# Mutating a minibinder against the bacterial toxin YoeB

The target, YoeB: MKIKDLRDDIYEYIKTHNIVKKYEKAKKLFENDPFYPSLNTELLEPKDRLIYSFRLDKKYRAIFIYTDTNTIEIVAITNHYR

The starting binder: MEEKIREMFKKIEKGETKYMFELVGIARENPELYDLVLRLAKESLKKIEKTKNKNLIKQAKRFIDMLEALR

Predicted starting complex, target first:
Amino acid sequence: MKIKDLRDDIYEYIKTHNIVKKYEKAKKLFENDPFYPSLNTELLEPKDRLIYSFRLDKKYRAIFIYTDTNTIEIVAITNHYR
Amino acid sequence: MEEKIREMFKKIEKGETKYMFELVGIARENPELYDLVLRLAKESLKKIEKTKNKNLIKQAKRFIDMLEALR
Repeated sequence: MKIKDLRDDIYEYIKTHNIVKKYEKAKKLFENDPFYPSLNTELLEPKDRLIYSFRLDKKYRAIFIYTDTNTIEIVAITNHYR
Repeated sequence: MEEKIREMFKKIEKGETKYMFELVGIARENPELYDLVLRLAKESLKKIEKTKNKNLIKQAKRFIDMLEALR
């Protein structure tokens, strides 16, 4: 799996919240195995929108979609996911 | 392509979970393969459930939910 380079606004978000290293660690795990246990990768409700998430840590999640067979795009980082 | 997909499921049953998300992508991009992928995923889940590997069971169930959402 490949994660596209972050949009500038999302990169600024992770810089501002001091989670760049956490993101880079999670990205490496995800690109090797999206189902690596600590990522807790899941399909979000409503399921038919095909929007997914994985954990960066206990607080932050990356929200993503497929853009190709083996490529995903991060569309948001959030610290409160419900 | 079918032979490659069957090989990926054999690896998943041995715990190589990285192929699960790749298979979701394949089913998403190749509608003609959807029924095959979903059927094999359900067969693999039955085998996986016979193990006591709680993480692999959880991952396999999530994988199937992701496949079913593509319909």

Every structure and every change in binding described here is a computed prediction, not a measurement.

## Threonine for Lys18, histidine for Glu22

The starting binder, our first parent, receives threonine in place of Lys18 and histidine in place of Glu22, both on helix 2. Lys18 rests against the target's Asp33, with a backbone hydrogen bond to it, while Glu22 grazes target Asn70.

Predicted binding is reduced, so the parent stays. His22 meets target Thr69 and Asn70, but Thr18 lacks the hydrogen bond and binder Ala69 leaves target Lys47. These losses may outweigh the gains.

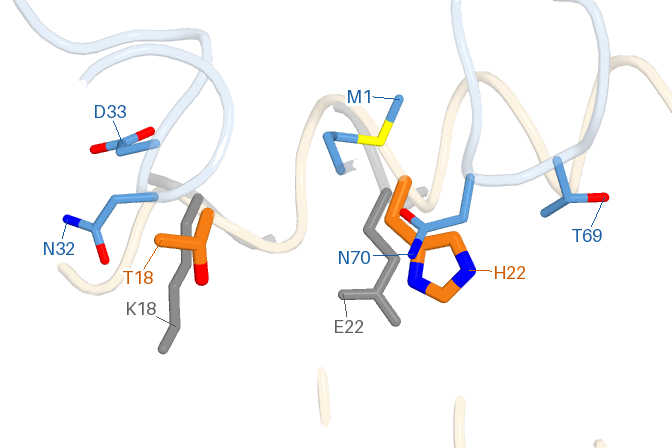
Threonine for Lys18 and histidine for Glu22 near target Asp33 and Asn70, with old side chains gray, new ones orange and target residues blue. Dashes in these pictures mark polar contacts in a single prediction; some don't hold up in repeat predictions, and the text doesn't count them.

## Methionine for Phe63, threonine for Met66

On helix 4, the binder takes methionine in place of Phe63 and threonine in place of Met66. Phe63 only brushes target Phe35, whereas Met66 nestles among target Phe35, Thr41, Glu42 and Tyr52.

This mutant is far less likely to bind, by the model, and cannot be reliably placed on YoeB. Short, polar threonine may fail to fill methionine's space.

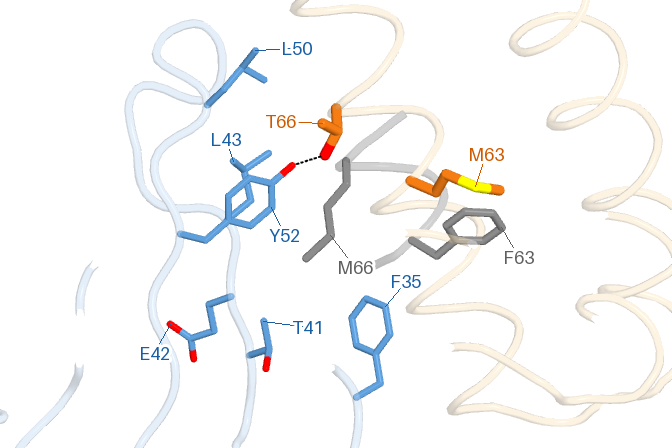
Methionine for Phe63 and threonine for Met66, with target Phe35, Thr41 and Tyr52.

## Phenylalanine for Val24, leucine for Ile26

Helix 2 gets phenylalanine in place of Val24, which leans on target Tyr66, and leucine in place of Ile26, which scarcely reaches target Thr69.

The pair is predicted to diminish binding sharply. No dependable complex emerges, so crowding of target Tyr66 by the larger ring is only a guess.

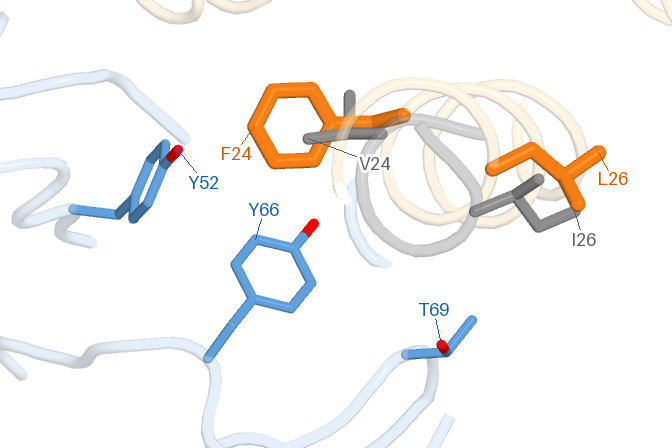
Phenylalanine for Val24 and leucine for Ile26, near target Tyr66 and Thr69.

## Threonine for Met20, methionine for Phe63

This mutant has threonine in place of Met20 and methionine in place of Phe63. Met20 presses on target Phe35 from helix 2, while Phe63 skims the same residue.

Predicted binding is reduced. Both replacements keep those contacts, but binder Lys18 loses its hydrogen bond to target Asp33, and binder Met66 parts from target Thr41. The binder may be sitting a little differently.

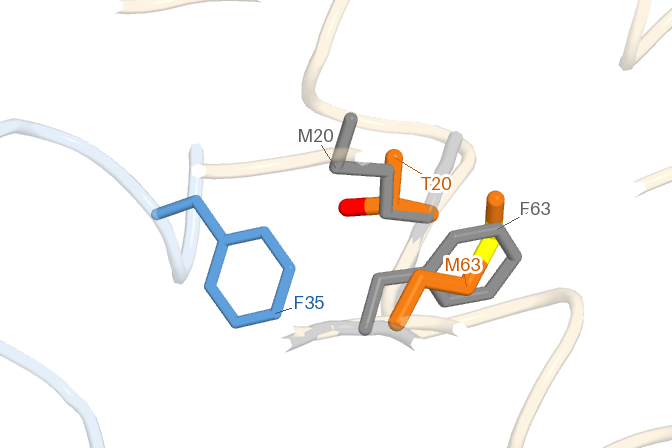
Threonine for Met20 and methionine for Phe63, beside target Phe35.

## Tyrosine for Phe21 and Phe63

Tyrosine in place of both Phe21 and Phe63 adds a hydroxyl to each binder ring. Phe63 is peripheral, but Phe21, on helix 2, occupies a pocket of target Met1, Phe30, Pro34, Phe35, Tyr52, Phe64 and Tyr66.

By the model, binding becomes much less likely, and the arrangement of the complex is uncertain. Burying a hydroxyl in that oily pocket could be costly, although either mutation may contribute.

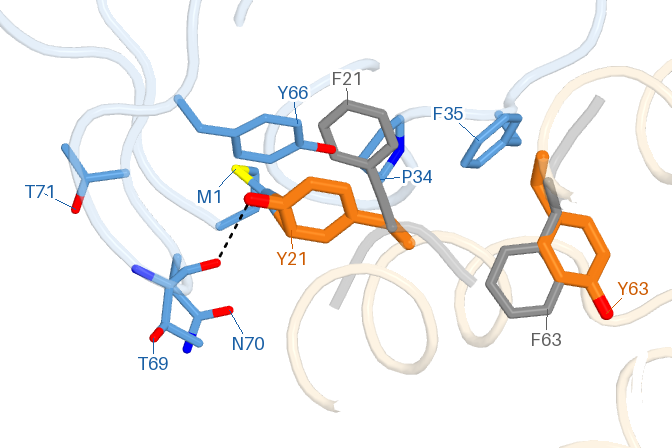
Tyrosine for Phe21 and Phe63, with target Pro34, Phe35 and Tyr66.

## Tryptophan for Phe21, lysine for Gly25

Here the binder carries tryptophan in place of the pocket residue Phe21 and lysine in place of Gly25, one turn along, which lightly touches target Tyr66 and Thr69.

Predicted binding is greatly reduced. Despite its size, Trp21 loses target Phe30, Tyr52 and Phe64, and several helix 4 contacts go too. Lys25 only grazes target Thr69. The double ring may be too bulky to settle in.

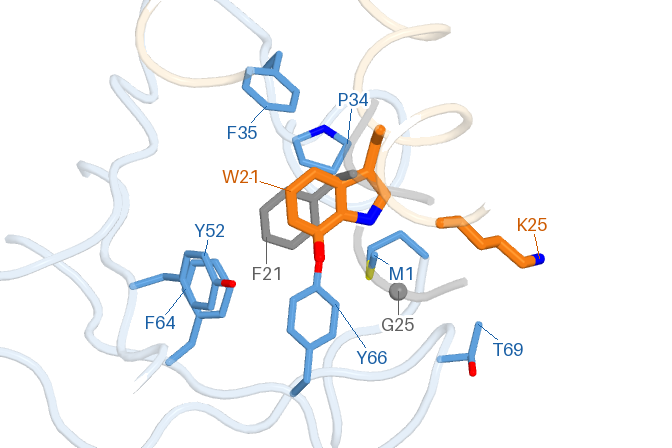
Tryptophan for Phe21 and lysine for Gly25, among target Phe35, Tyr66 and Thr69.

## Arginine for Ile26, phenylalanine for Leu70

Arginine goes in place of binder Ile26, at the fringe of target Thr69, and phenylalanine in place of Leu70, which meets target Leu50 from the end of helix 4.

Together they are predicted to diminish binding. The contacts are essentially the same and do not explain the decline.

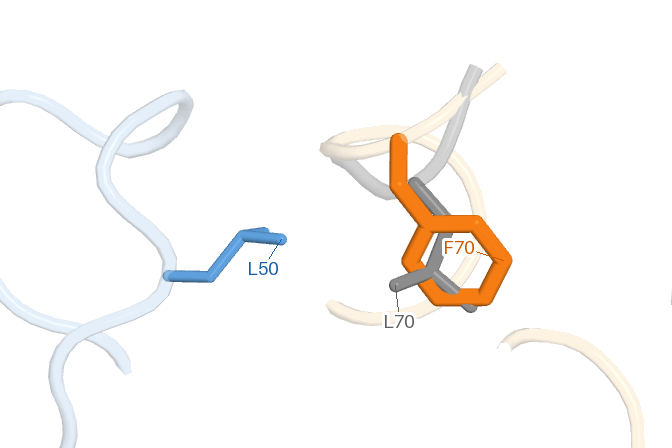
Phenylalanine for Leu70, beside target Leu50.

## Lysine for Arg28, arginine for Gln59

The binder takes lysine in place of Arg28 and arginine in place of Gln59. Arg28, on helix 2, lies against target Tyr66. Gln59, on helix 4, touches target Phe35 and hydrogen bonds to its backbone.

Predicted binding is about unchanged, and the parent is kept. Both replacements preserve the contacts, plausibly because they too are long, flexible and polar at the tip.

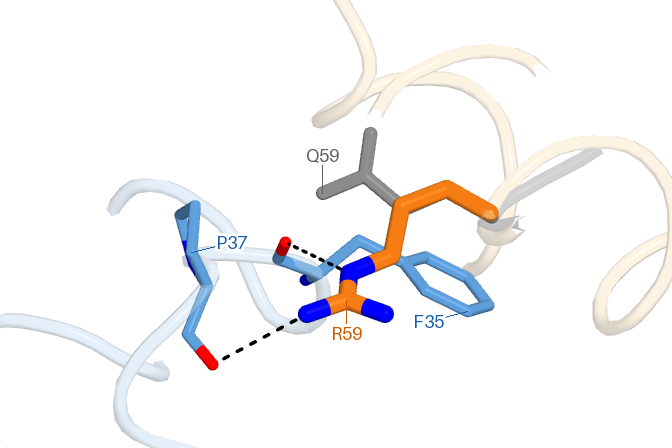
Arginine for Gln59, near target Phe35 and Pro37.

## Asparagine for Gln59, glutamate for Asp65

Asparagine in place of Gln59 shortens the side chain that bonds to the backbone of target Phe35. Glutamate in place of Asp65, also on helix 4, lengthens one that forms a salt bridge with target Lys47.

Predicted binding is greatly improved, and this mutant becomes the parent. Asn59 still touches Phe35 without the hydrogen bond, Glu65 keeps the bridge while also lying against Lys47, and binder Phe21 gains target Thr41. The longer acid may reach the lysine more comfortably, but neither mutation can be credited alone.

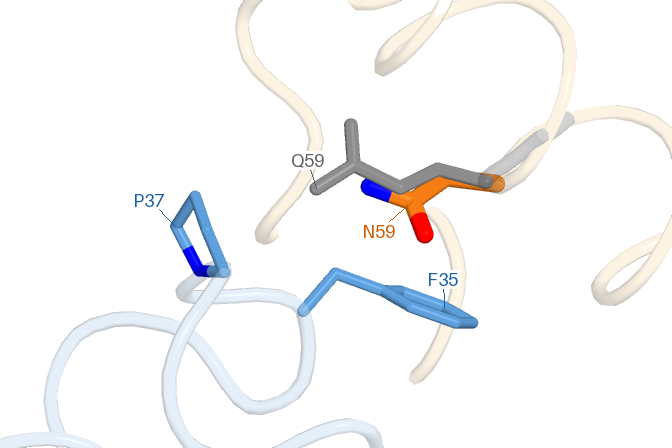
Asparagine for Gln59, with target Phe35 and Pro37.

## Alanine for Glu22, phenylalanine for Asn59

The new parent receives alanine in place of Glu22, which brushes target Met1 and Asn70, and phenylalanine in place of Asn59, which contacts target Phe35.

The model makes this mutant less likely to bind. Ala22 stays marginal and Phe59 adds target Pro37, while binder Arg62 loses a salt bridge that the parent makes with target Glu42. Position 59 may prefer a polar side chain.

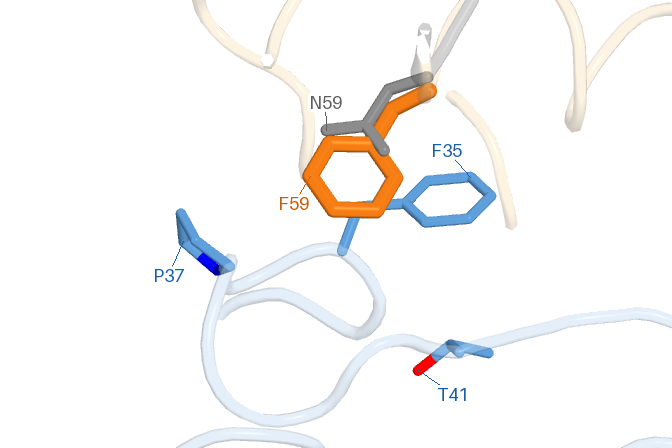
Phenylalanine for Asn59, near target Phe35, Pro37 and Thr41.

## Arginine for Lys18, glutamine for Glu22

Arginine in place of Lys18 keeps a positive charge beside target Asp33. Glutamine in place of Glu22 removes a negative one near target Met1 and Asn70.

Predicted binding holds roughly steady, and neither mutation is kept. Arg18 reproduces lysine's contacts, and Gln22 remains peripheral. The bridge from binder Arg62 to target Glu42 disappears here too, so its loss alone probably does not explain the previous result.

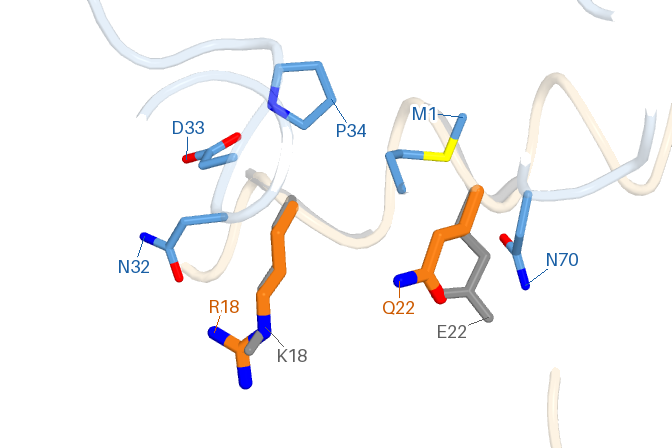
Arginine for Lys18 and glutamine for Glu22, with target Met1, Asp33 and Asn70.

## Isoleucine for Phe21, serine for Met66

This mutant puts isoleucine in place of Phe21 and serine in place of Met66. Both parent residues touch target Phe35 and Tyr52, from different helices.

The mutations are predicted to diminish binding severely, leaving no trustworthy placement. Shrinking both side chains probably strips too much hydrophobic surface from the interface.

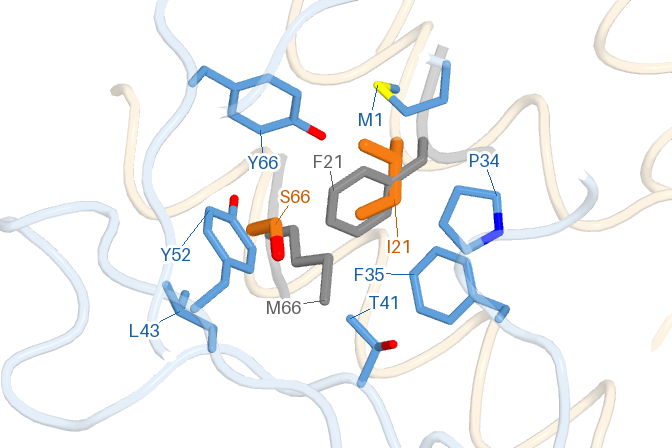
Isoleucine for Phe21 and serine for Met66, among target Phe35, Tyr52 and Tyr66.

## Valine for Phe21, arginine for Glu29

Helix 2 takes valine in place of Phe21, in the pocket, and arginine in place of Glu29, which touches target Thr69 and sits near the like charge of target Asp68.

Predicted binding is reduced. Arg29 forms a salt bridge with Asp68, but Val21 misses target Phe30, Thr41, Tyr52 and Phe64. An underfilled pocket may cost more than the charge pair returns.

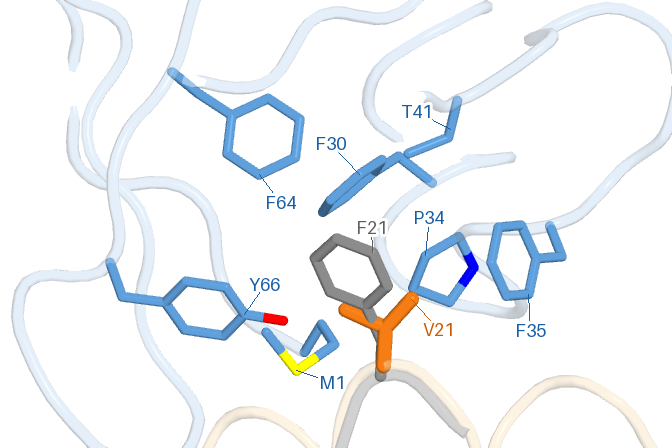
Valine for Phe21, with target Phe30, Phe35, Phe64 and Tyr66.

## Arginine for Lys18, methionine for Phe21

The binder gets arginine in place of Lys18, the partner of target Asp33, and methionine in place of Phe21, amid the target's aromatic rings.

The pair is predicted to boost binding strongly and is carried forward as the parent. Arg18 retains lysine's contacts. Met21 touches target Met1, Pro34, Phe35, Phe64 and Tyr66, keeping a backbone hydrogen bond to the last, but gives up Phe30, Thr41 and Tyr52.

Contacts alone do not explain the gain. Arg18 appeared earlier in a neutral pair, which points tentatively to methionine, whose flexible chain may fit with less strain.

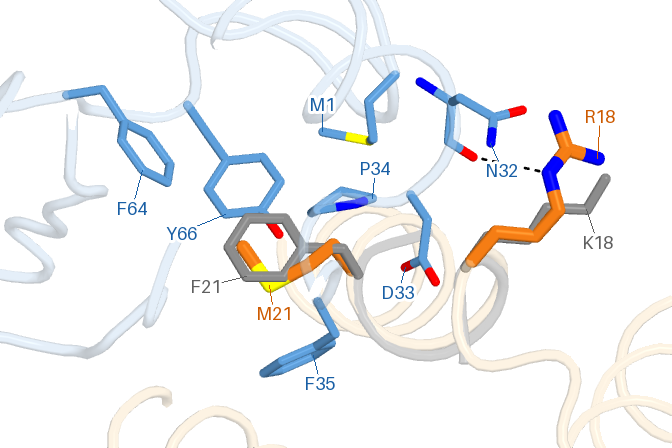
Arginine for Lys18 and methionine for Phe21, near target Asp33, Phe35 and Phe64.

## Valine for Met21, glycine for Arg62

Valine goes in place of Met21 in the pocket, and glycine in place of Arg62 on helix 4. Arg62 touches target Phe35 and hydrogen bonds to target Asn40 and the backbone of Thr41.

Binding is far less likely, by the model, which finds no convincing complex. Valine probably underfills the pocket, while glycine cannot make arginine's side-chain bonds and may loosen the helix.

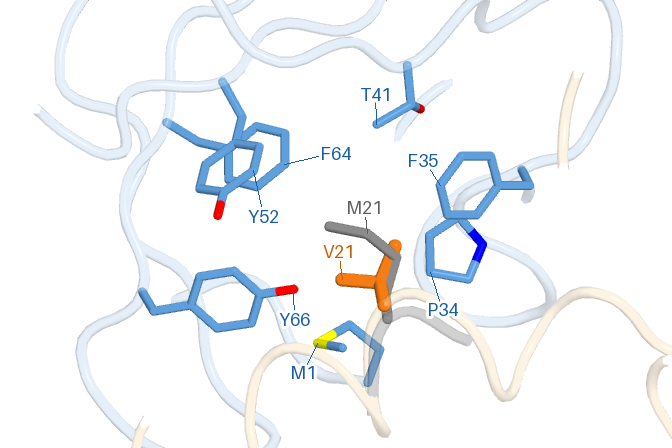
Valine for Met21, among target Phe35, Tyr52, Phe64 and Tyr66.

## Histidine for Thr17, tyrosine for Met21

Helix 2 receives histidine in place of Thr17, which hydrogen bonds to target Asp33, and tyrosine in place of the pocket's occupant, Met21.

Predicted binding is sharply reduced. His17 keeps the bond and adds target Phe35, and Tyr21 adds target Thr41, but binder Arg18 loses its backbone hydrogen bond to Asp33. A rigid, polar-tipped ring may suit the pocket poorly, though histidine could share the blame.

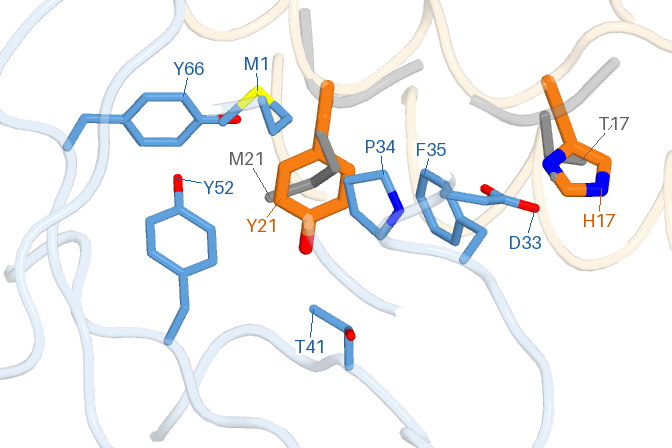
Histidine for Thr17 and tyrosine for Met21, with target Asp33, Phe35 and Tyr66.

## Glutamate for Gly25, phenylalanine for Asn59

This mutant has glutamate in place of Gly25, which skims target Tyr66 and Thr69, and phenylalanine in place of Asn59, which rests on target Phe35.

These mutations are predicted to diminish binding greatly, and no reliable structure of the complex results. Phe59 accompanied a smaller decline in an earlier parent, so glutamate may add a problem, perhaps crowding.

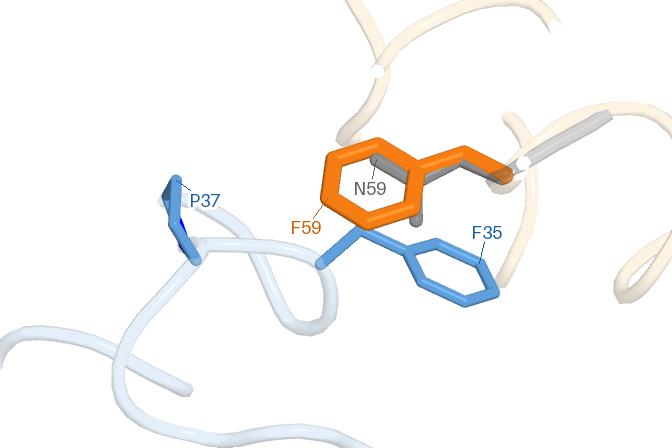
Phenylalanine for Asn59 near target Phe35 and Pro37, with the mutant overlaid on the parent's pose.

## The resulting binder

The best design overall: MEEKIREMFKKIEKGETRYMMELVGIARENPELYDLVLRLAKESLKKIEKTKNKNLIKNAKRFIEMLEALR

It carries arginine in place of Lys18, methionine in place of Phe21, asparagine in place of Gln59 and glutamate in place of Asp65. Predicted binding is greatly improved over the start, and the interface is modelled with confidence.

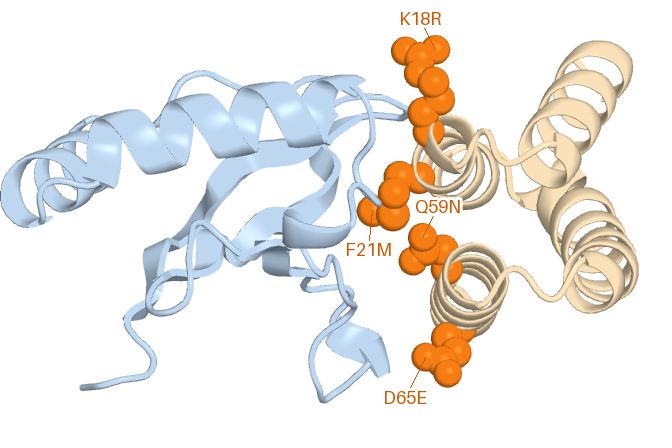
The whole complex, with YoeB pale blue, the binder pale orange and the mutated side chains as orange spheres.

## What YoeB wants from a binder

The predictions favor a hydrophobic center in which binder Met20, Met21, Val24 and Met66 cover the target surface around Phe35, Tyr52 and Tyr66. Flexible methionine appears to suit position 21 best, with phenylalanine workable.

Around that center, they favor polar partners: Thr17 and arginine or lysine at 18 for target Asp33, and Arg62 for target Asn40 and Thr41. Binder Asn59 and Glu65 do well together, facing target Phe35 and Lys47 respectively.

Since the mutations all come in pairs, the warnings are inferences. The predictions disfavor tyrosine, tryptophan, valine or isoleucine at binder position 21, small replacements at 20, 62 and 66, added bulk at 24 and 25, and phenylalanine at 59 or 70. An extra contact or salt bridge at the rim does not appear to make up for a poor fit at the center.